Client: The target is a thioredoxin family protein from Eubacteriales: MNFNDGVDYNKFLEEATSDQMEMIKKQAGVSKICDYGLDKLKKIDKEIKVAVFSETRCGDAATAIPILLGLKELNKNINIKFFKTENYKEFLENNLGESRIPTILKVDDEFNIIDKYIEFPKCVKDRLANEEKEDVVREFRSGKYSEEIQKSLIQLILK

The starting minibinder is: NDTIERLEVILFLAIQQAMFLTSLIKNSKDPEKIREYMNKLRAKIAEAKAIEKQIEEKKREESQ

Structure prediction before any mutation:
Amino acid sequence: MNFNDGVDYNKFLEEATSDQMEMIKKQAGVSKICDYGLDKLKKIDKEIKVAVFSETRCGDAATAIPILLGLKELNKNINIKFFKTENYKEFLENNLGESRIPTILKVDDEFNIIDKYIEFPKCVKDRLANEEKEDVVREFRSGKYSEEIQKSLIQLILK
Amino acid sequence: NDTIERLEVILFLAIQQAMFLTSLIKNSKDPEKIREYMNKLRAKIAEAKAIEKQIEEKKREESQ
């Protein structure tokens, strides 16, 4: 795997349908950022590589990505590249045992995985064990878990 | 039109990022953090205006 084979978000969006673009706009509008971890994030002084494996159809990805992009605005050392999950299923299955969407990885210069965020923050995964998926996902996509997404992504970036 | 639609999504994301910065400013009591966020907000607003110009230019080209 090569980090520079990934693309920026505007290039990643080129394949999105009009309906997917409308959904992506909607989900960006529900996301929020809080103060958690921002002081430490702003002090990072070396490159951080973040690889996002996603598809433009995915509402869960569209909920998390705006928060990740917001964190990048606070520190230019955070480099984000986007990869279509469809094209990397073998890599994801071999290294993670799954190819769920989104998968967000912190990687080193040789694309070794340092940390990962797979699909949802922990508290949402815990709810999925005991509640109807449709209800939990609807609440996730409402932006209710923006702080938990941010905490997970900050921990990933700082790891 | 695909290019215009893509630019419109990127514009909306830039506006959303400006709103994140505005929220951080409103919730901060630290003058140094407020100053930093204000500088980033100005840069993001300039970025959004540049994208709006690109959209307007492409709309004129398509109407010719």

Consultant: All structures and effects described here are computed predictions, which real binding may not follow.

Client: Is binding up, down or flat after binder swaps V9->F and F20->T?

Consultant: Predicted to be far down. F9 reaches more target residues, including Y9 and I24, but T20 only grazes target I33, whereas F20 lies against S31, K32, I33 and G70. That loss may outweigh the gain.

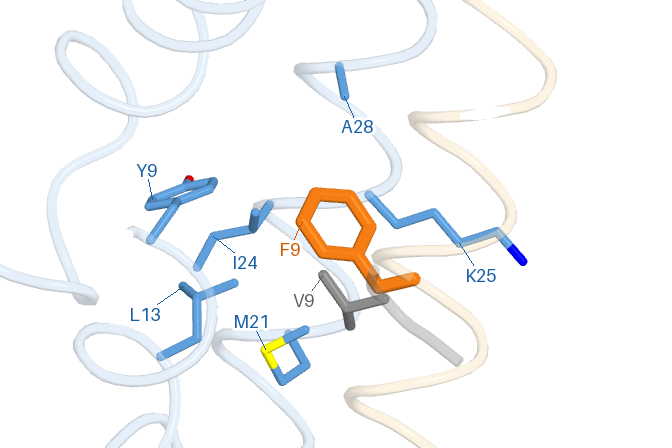
V9->F beside target Y9, M21 and I24, with the old side chain gray, the new orange and target residues blue. Here and below, any dashes link polar atoms that lie close in one sampled model; the description keeps to bonds found in a majority of the models.

Client: How does the V9->Y, K33->Y mutant bind compared with the parent, the best design so far?

Consultant: Much more weakly, by prediction. The parent's V9 touches target M21 and K25, and its K33 pairs with target D39. The mutant cannot be placed reliably, so its contacts are unknown.

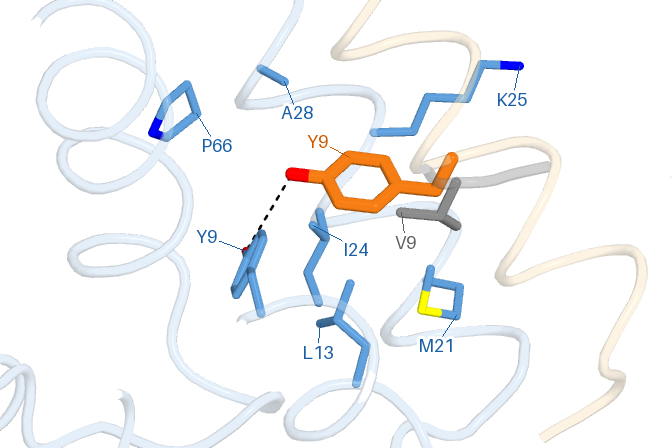
V9->Y near target M21, I24 and K25.

Client: Does I10->Q with K33->Y gain or lose affinity?

Consultant: It loses much of its predicted affinity. No dependable pose emerges. Tyrosine cannot keep the salt bridge to target D39, though replacing isoleucine beside target N10 may also matter.

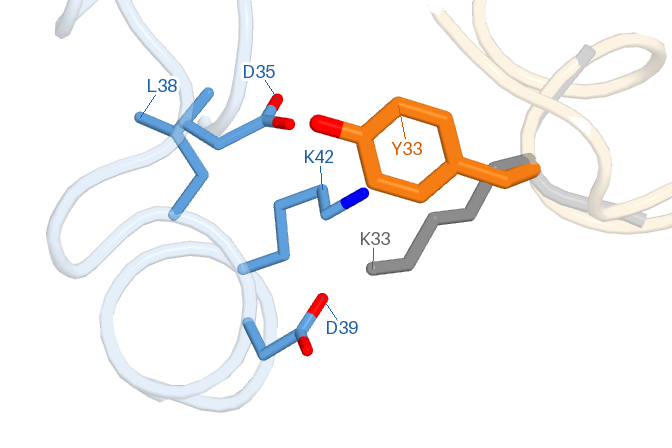
K33->Y, overlaid on the parent's pose, near target D35 and D39.

Client: Does the V9->Y, Q17->V mutant hold on more tightly?

Consultant: Seemingly not; its modelled grip loosens greatly. The swaps alter residues touching target M21, K25, L69 and E73, but the resulting pose is too uncertain to explain why.

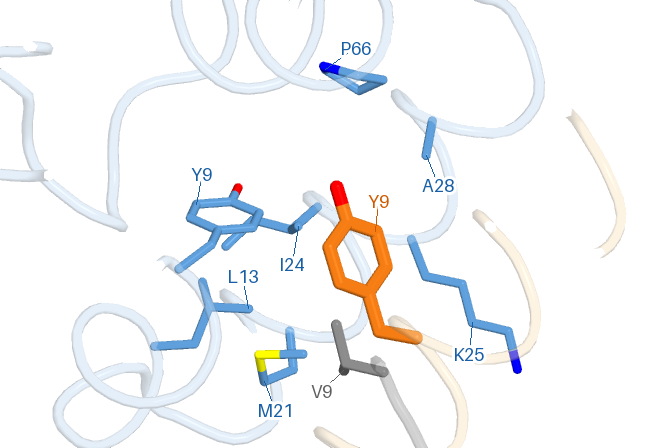
V9->Y among target Y9, M21 and K25.

Client: Are R6->N, Q16->F and L21->Y favourable together?

Consultant: No, they are predicted to be unfavourable. The binder shifts. Its Y21 gains a hydrogen bond to target E73, but F16 loses the one to target S31's backbone, and N6 only brushes target E14, where arginine spans N10, E14 and M21.

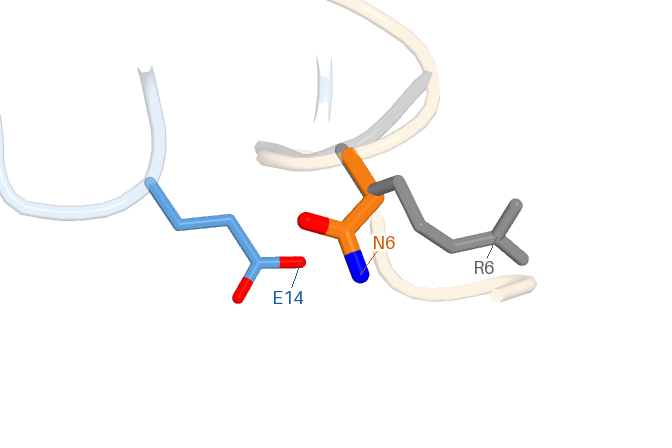
R6->N by target E14, with the parent overlaid on the new pose.

Client: Is binding gained or reduced with E5->D, F12->M and K44->R?

Consultant: Sharply reduced, in the prediction. D5 trades a hydrogen bond to target S18 for a salt bridge to K25, and R44 still pairs with target E73. M12 misses target A28 and G29, which phenylalanine covers, so losing the ring may contribute.

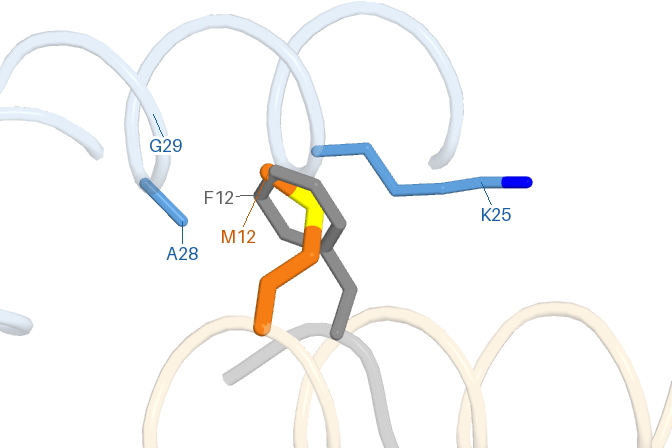
F12->M beside target K25, A28 and G29.

Client: Up, down or flat after R6->Q and F20->H?

Consultant: Predicted binding is up, and this becomes the parent. Q6 touches less than arginine but hydrogen-bonds to target E14. H20 keeps contact with target I33, adds P66 and hydrogen-bonds to S31. Either new bond could be helping.

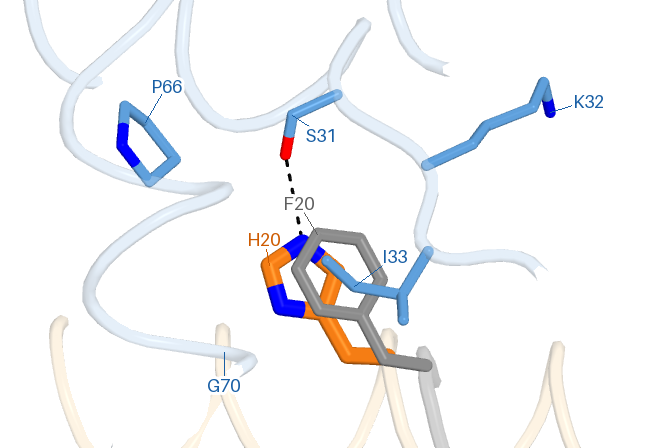
F20->H among target S31, I33 and P66.

Client: How does F12->Y with L24->A compare with this parent?

Consultant: It is expected to bind far more weakly, and its placement is unclear. Alanine probably cannot fill leucine's space against target I33, C34 and L38, while tyrosine adds a hydroxyl to a ring resting on target M21, K25 and A28.

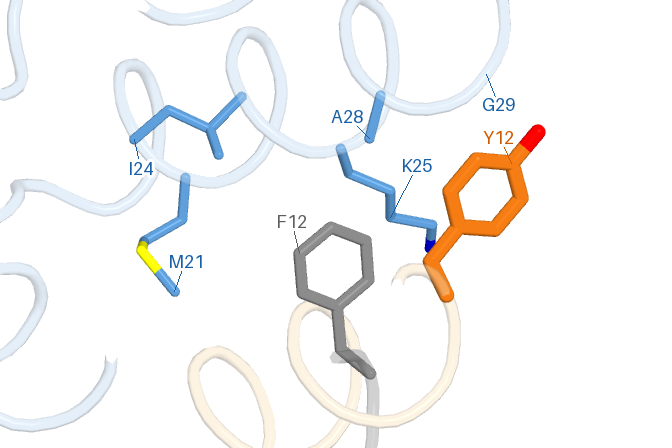
F12->Y near target M21, K25 and A28.

Client: Tell me whether L13->F, H20->W and E36->S gain or lose affinity.

Consultant: They lose predicted affinity. F13 adds target A28 and L69, but W20 lacks the hydrogen bond to target S31, and S36 gives up the salt bridge to target K42. The added bulk apparently does not compensate.

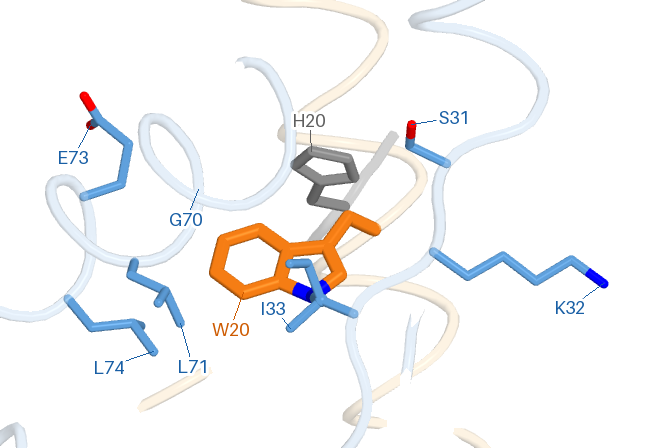
H20->W beside target S31, I33 and G70.

Client: Does the K33->I, Y37->E mutant grip more tightly?

Consultant: Seemingly not; its computed grip is far looser, with no trustworthy pose. Isoleucine removes the charge that pairs with target D35 and D39. Glutamate replaces a tyrosine bonded to target K42, and those nearby acids may repel it.

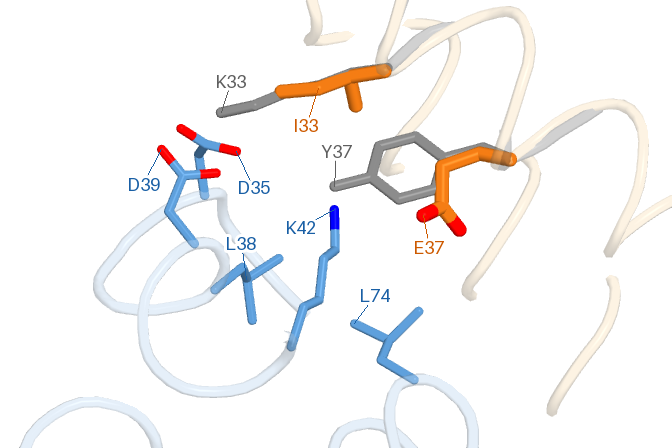
K33->I and Y37->E, overlaid on the parent's pose, near target D35, D39 and K42.

Client: Is E36->D with K40->V a favourable change?

Consultant: No, unfavourable by prediction. V40 keeps contact with target L74 and adds E73. D36 still touches target K42 but loses the salt bridge, perhaps because aspartate is shorter.

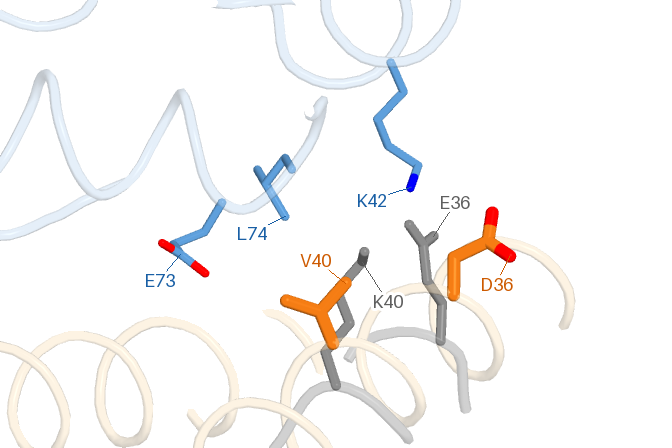
E36->D and K40->V beside target K42, E73 and L74.

Client: Is binding gained or reduced with Q6->L, F12->Y and Q17->V?

Consultant: Predicted binding is greatly reduced. The glutamines that hydrogen-bond to target E14 and the L69 backbone are gone, and the binder's ring gains a hydroxyl. Without a reliable pose, the cause stays open.

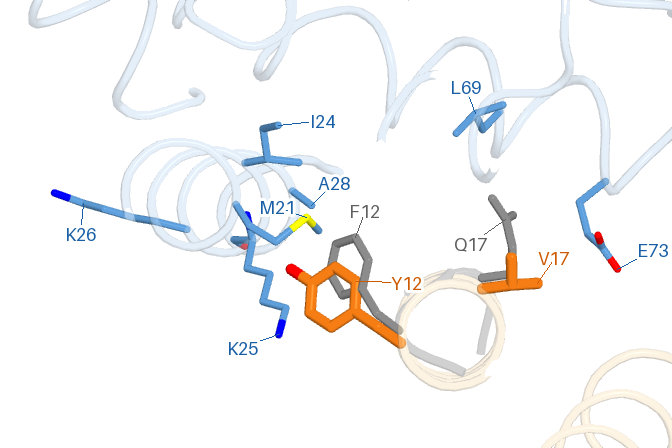
F12->Y and Q17->V, overlaid on the parent's pose, near target K25, A28, L69 and E73.

Client: Up, down or flat after V9->S, Q16->V and H20->R?

Consultant: Far down, as modelled, with no settled placement. The parent's Q16 and H20 both hydrogen-bond to target S31. Arginine may fit poorly there, and serine offers less nonpolar surface than valine to target L13.

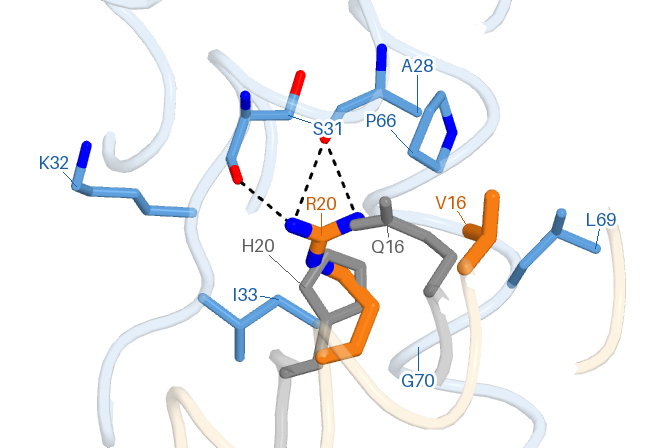
H20->R and Q16->V near target A28, S31 and I33.

Client: Describe how the L13->F, H20->A mutant binds relative to the parent.

Consultant: Far more weakly, the prediction says, and its position is uncertain. Alanine cannot reproduce histidine's bond to target S31, and phenylalanine may suit target Y9 and N10 less well than leucine.

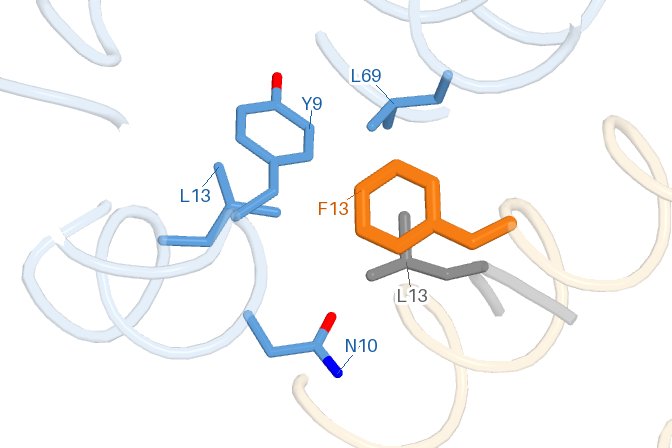
L13->F beside target Y9, N10 and L69.

Client: Do V9->F, L24->I and K44->F gain or lose affinity?

Consultant: They lose a great deal of predicted affinity, leaving no credible pose. F44 cannot form lysine's salt bridge to target E73, and the other swaps reshape side chains facing target L13 and L38. Any could contribute.

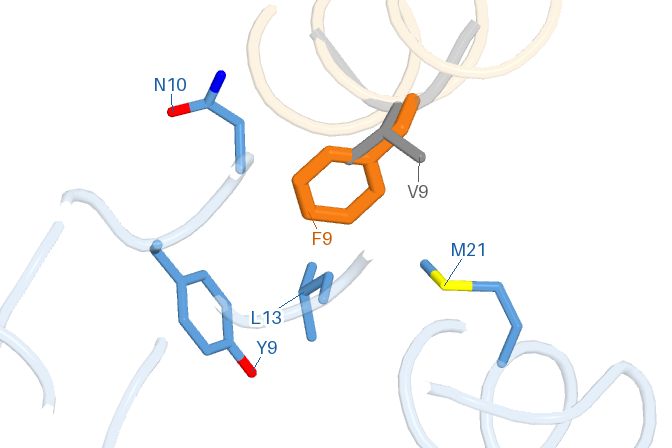
V9->F, overlaid on the parent's pose, near target N10, L13 and M21.

Client: Does the V9->N, L13->Q mutant hold on more tightly?

Consultant: Seemingly not; its predicted hold weakens sharply. Q13 hydrogen-bonds to target N10, but N9 only skims target N10 and L13, where valine sits closely. The bonds to target S31 also vanish. This stretch of the binder's first helix seems to need nonpolar side chains.

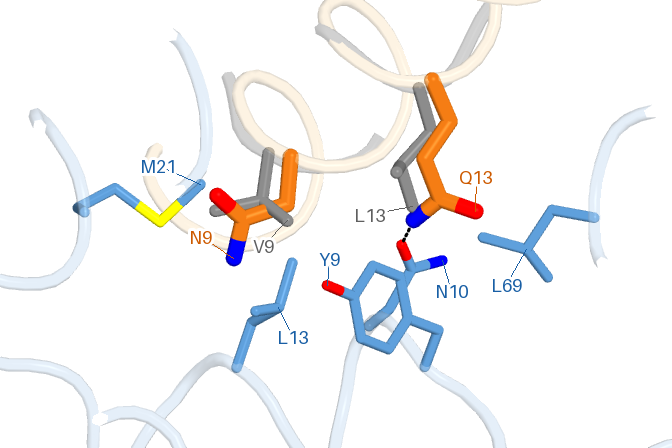
V9->N and L13->Q among target Y9, N10 and L13.

Client: Are L13->R, L24->M and K40->Y favourable?

Consultant: No, strongly unfavourable in the prediction. The old side chains lie against target Y9, L38 and L74 respectively. A charge at binder position 13 may be costly, but the pose is too doubtful to tell.

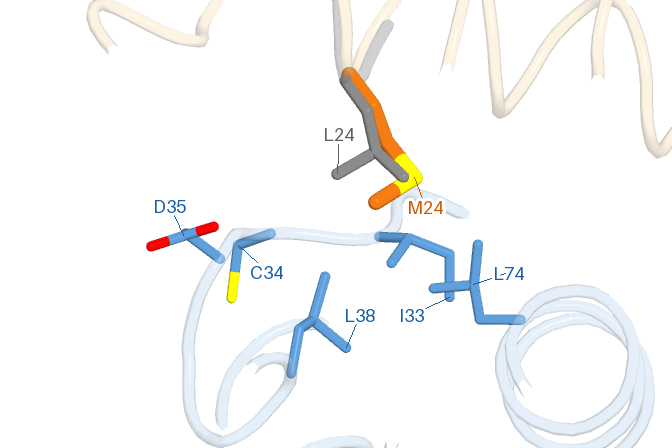
L24->M, overlaid on the parent's pose, near target I33, C34 and L38.

Client: Is binding gained or reduced with Q17->V and H20->Q?

Consultant: Gained, by prediction, and both swaps carry forward. V17 loses the bond to target L69's backbone but still touches E73. Where histidine bonds only to target S31, Q20 bonds to the backbone of target S31, I33 and P66. Its flexible amide, both donor and acceptor, plausibly suits that site, though the swaps are not tested separately.

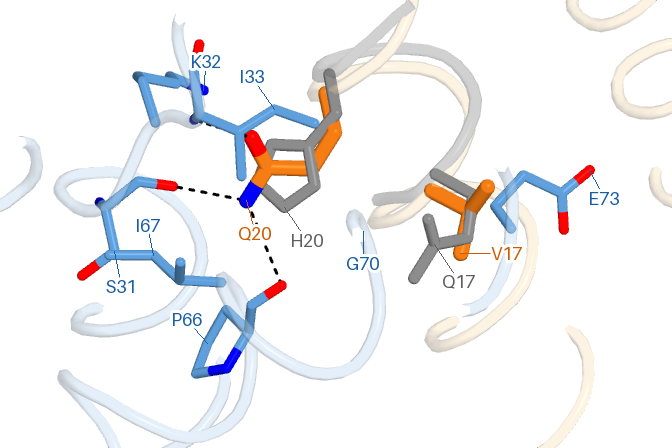
H20->Q and Q17->V among target S31, I33, P66 and E73.

Client: Up, down or flat after Q6->L, I10->M and Q16->V?

Consultant: Up, as computed, so these are kept. L6 trades a hydrogen bond to target E14 for broader contact across L13, E14 and M21. M10, like isoleucine, touches target N10, and V16 rests on target A28 instead of bonding to P66's backbone. Extra nonpolar burial may explain the joint gain.

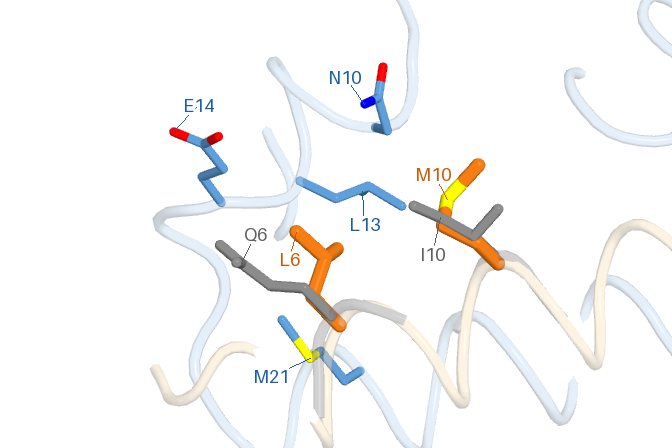
Q6->L and I10->M near target N10, L13, E14 and M21, with the earlier binder overlaid on the new pose.

Client: Which design is best overall?

Consultant: That last mutant, predicted to bind far better than the start, with a confidently modelled interface. It carries R6->L, I10->M, Q16->V, Q17->V and F20->Q: NDTIELLEVMLFLAIVVAMQLTSLIKNSKDPEKIREYMNKLRAKIAEAKAIEKQIEEKKREESQ

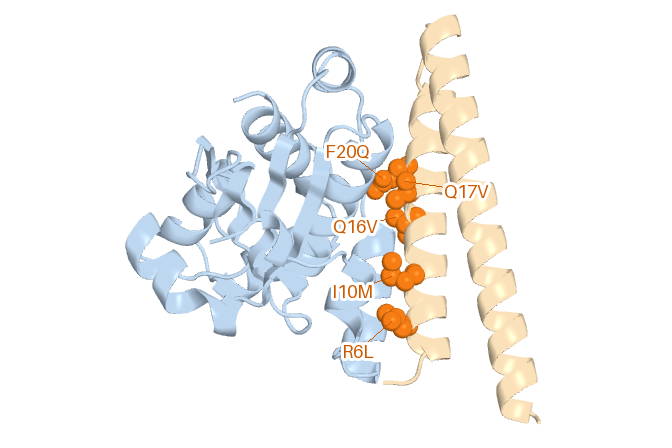
The final complex, with the target pale blue, the binder pale orange and side chains changed from the start as orange spheres.

Client: What does this target want from a binder?

Consultant: The predictions favour a largely nonpolar face on the first helix: L6 and V9 against target M21, F12 across target K25, A28 and G29, L13 on target Y9, and L24 against target I33, C34, L38 and L74. Within that face, they favour a medium-sized hydrogen-bonding residue at position 20, glutamine in the best design, addressing target S31 and the P66 backbone.

On the second helix they favour complementary charges: K33 for target D35 and D39, E36 for target K42, and K44 for target E73, with binder Y37 and K40 covering target L74.

They argue against removing those salt bridges, putting aromatic or polar residues at binder positions 9 and 13, replacing F12 or L24, or making position 20 small or very bulky. These lessons are tentative because every mutant combines swaps: Q6->L, Q16->V and Q17->V each appear in both a much worse mutant and the best design.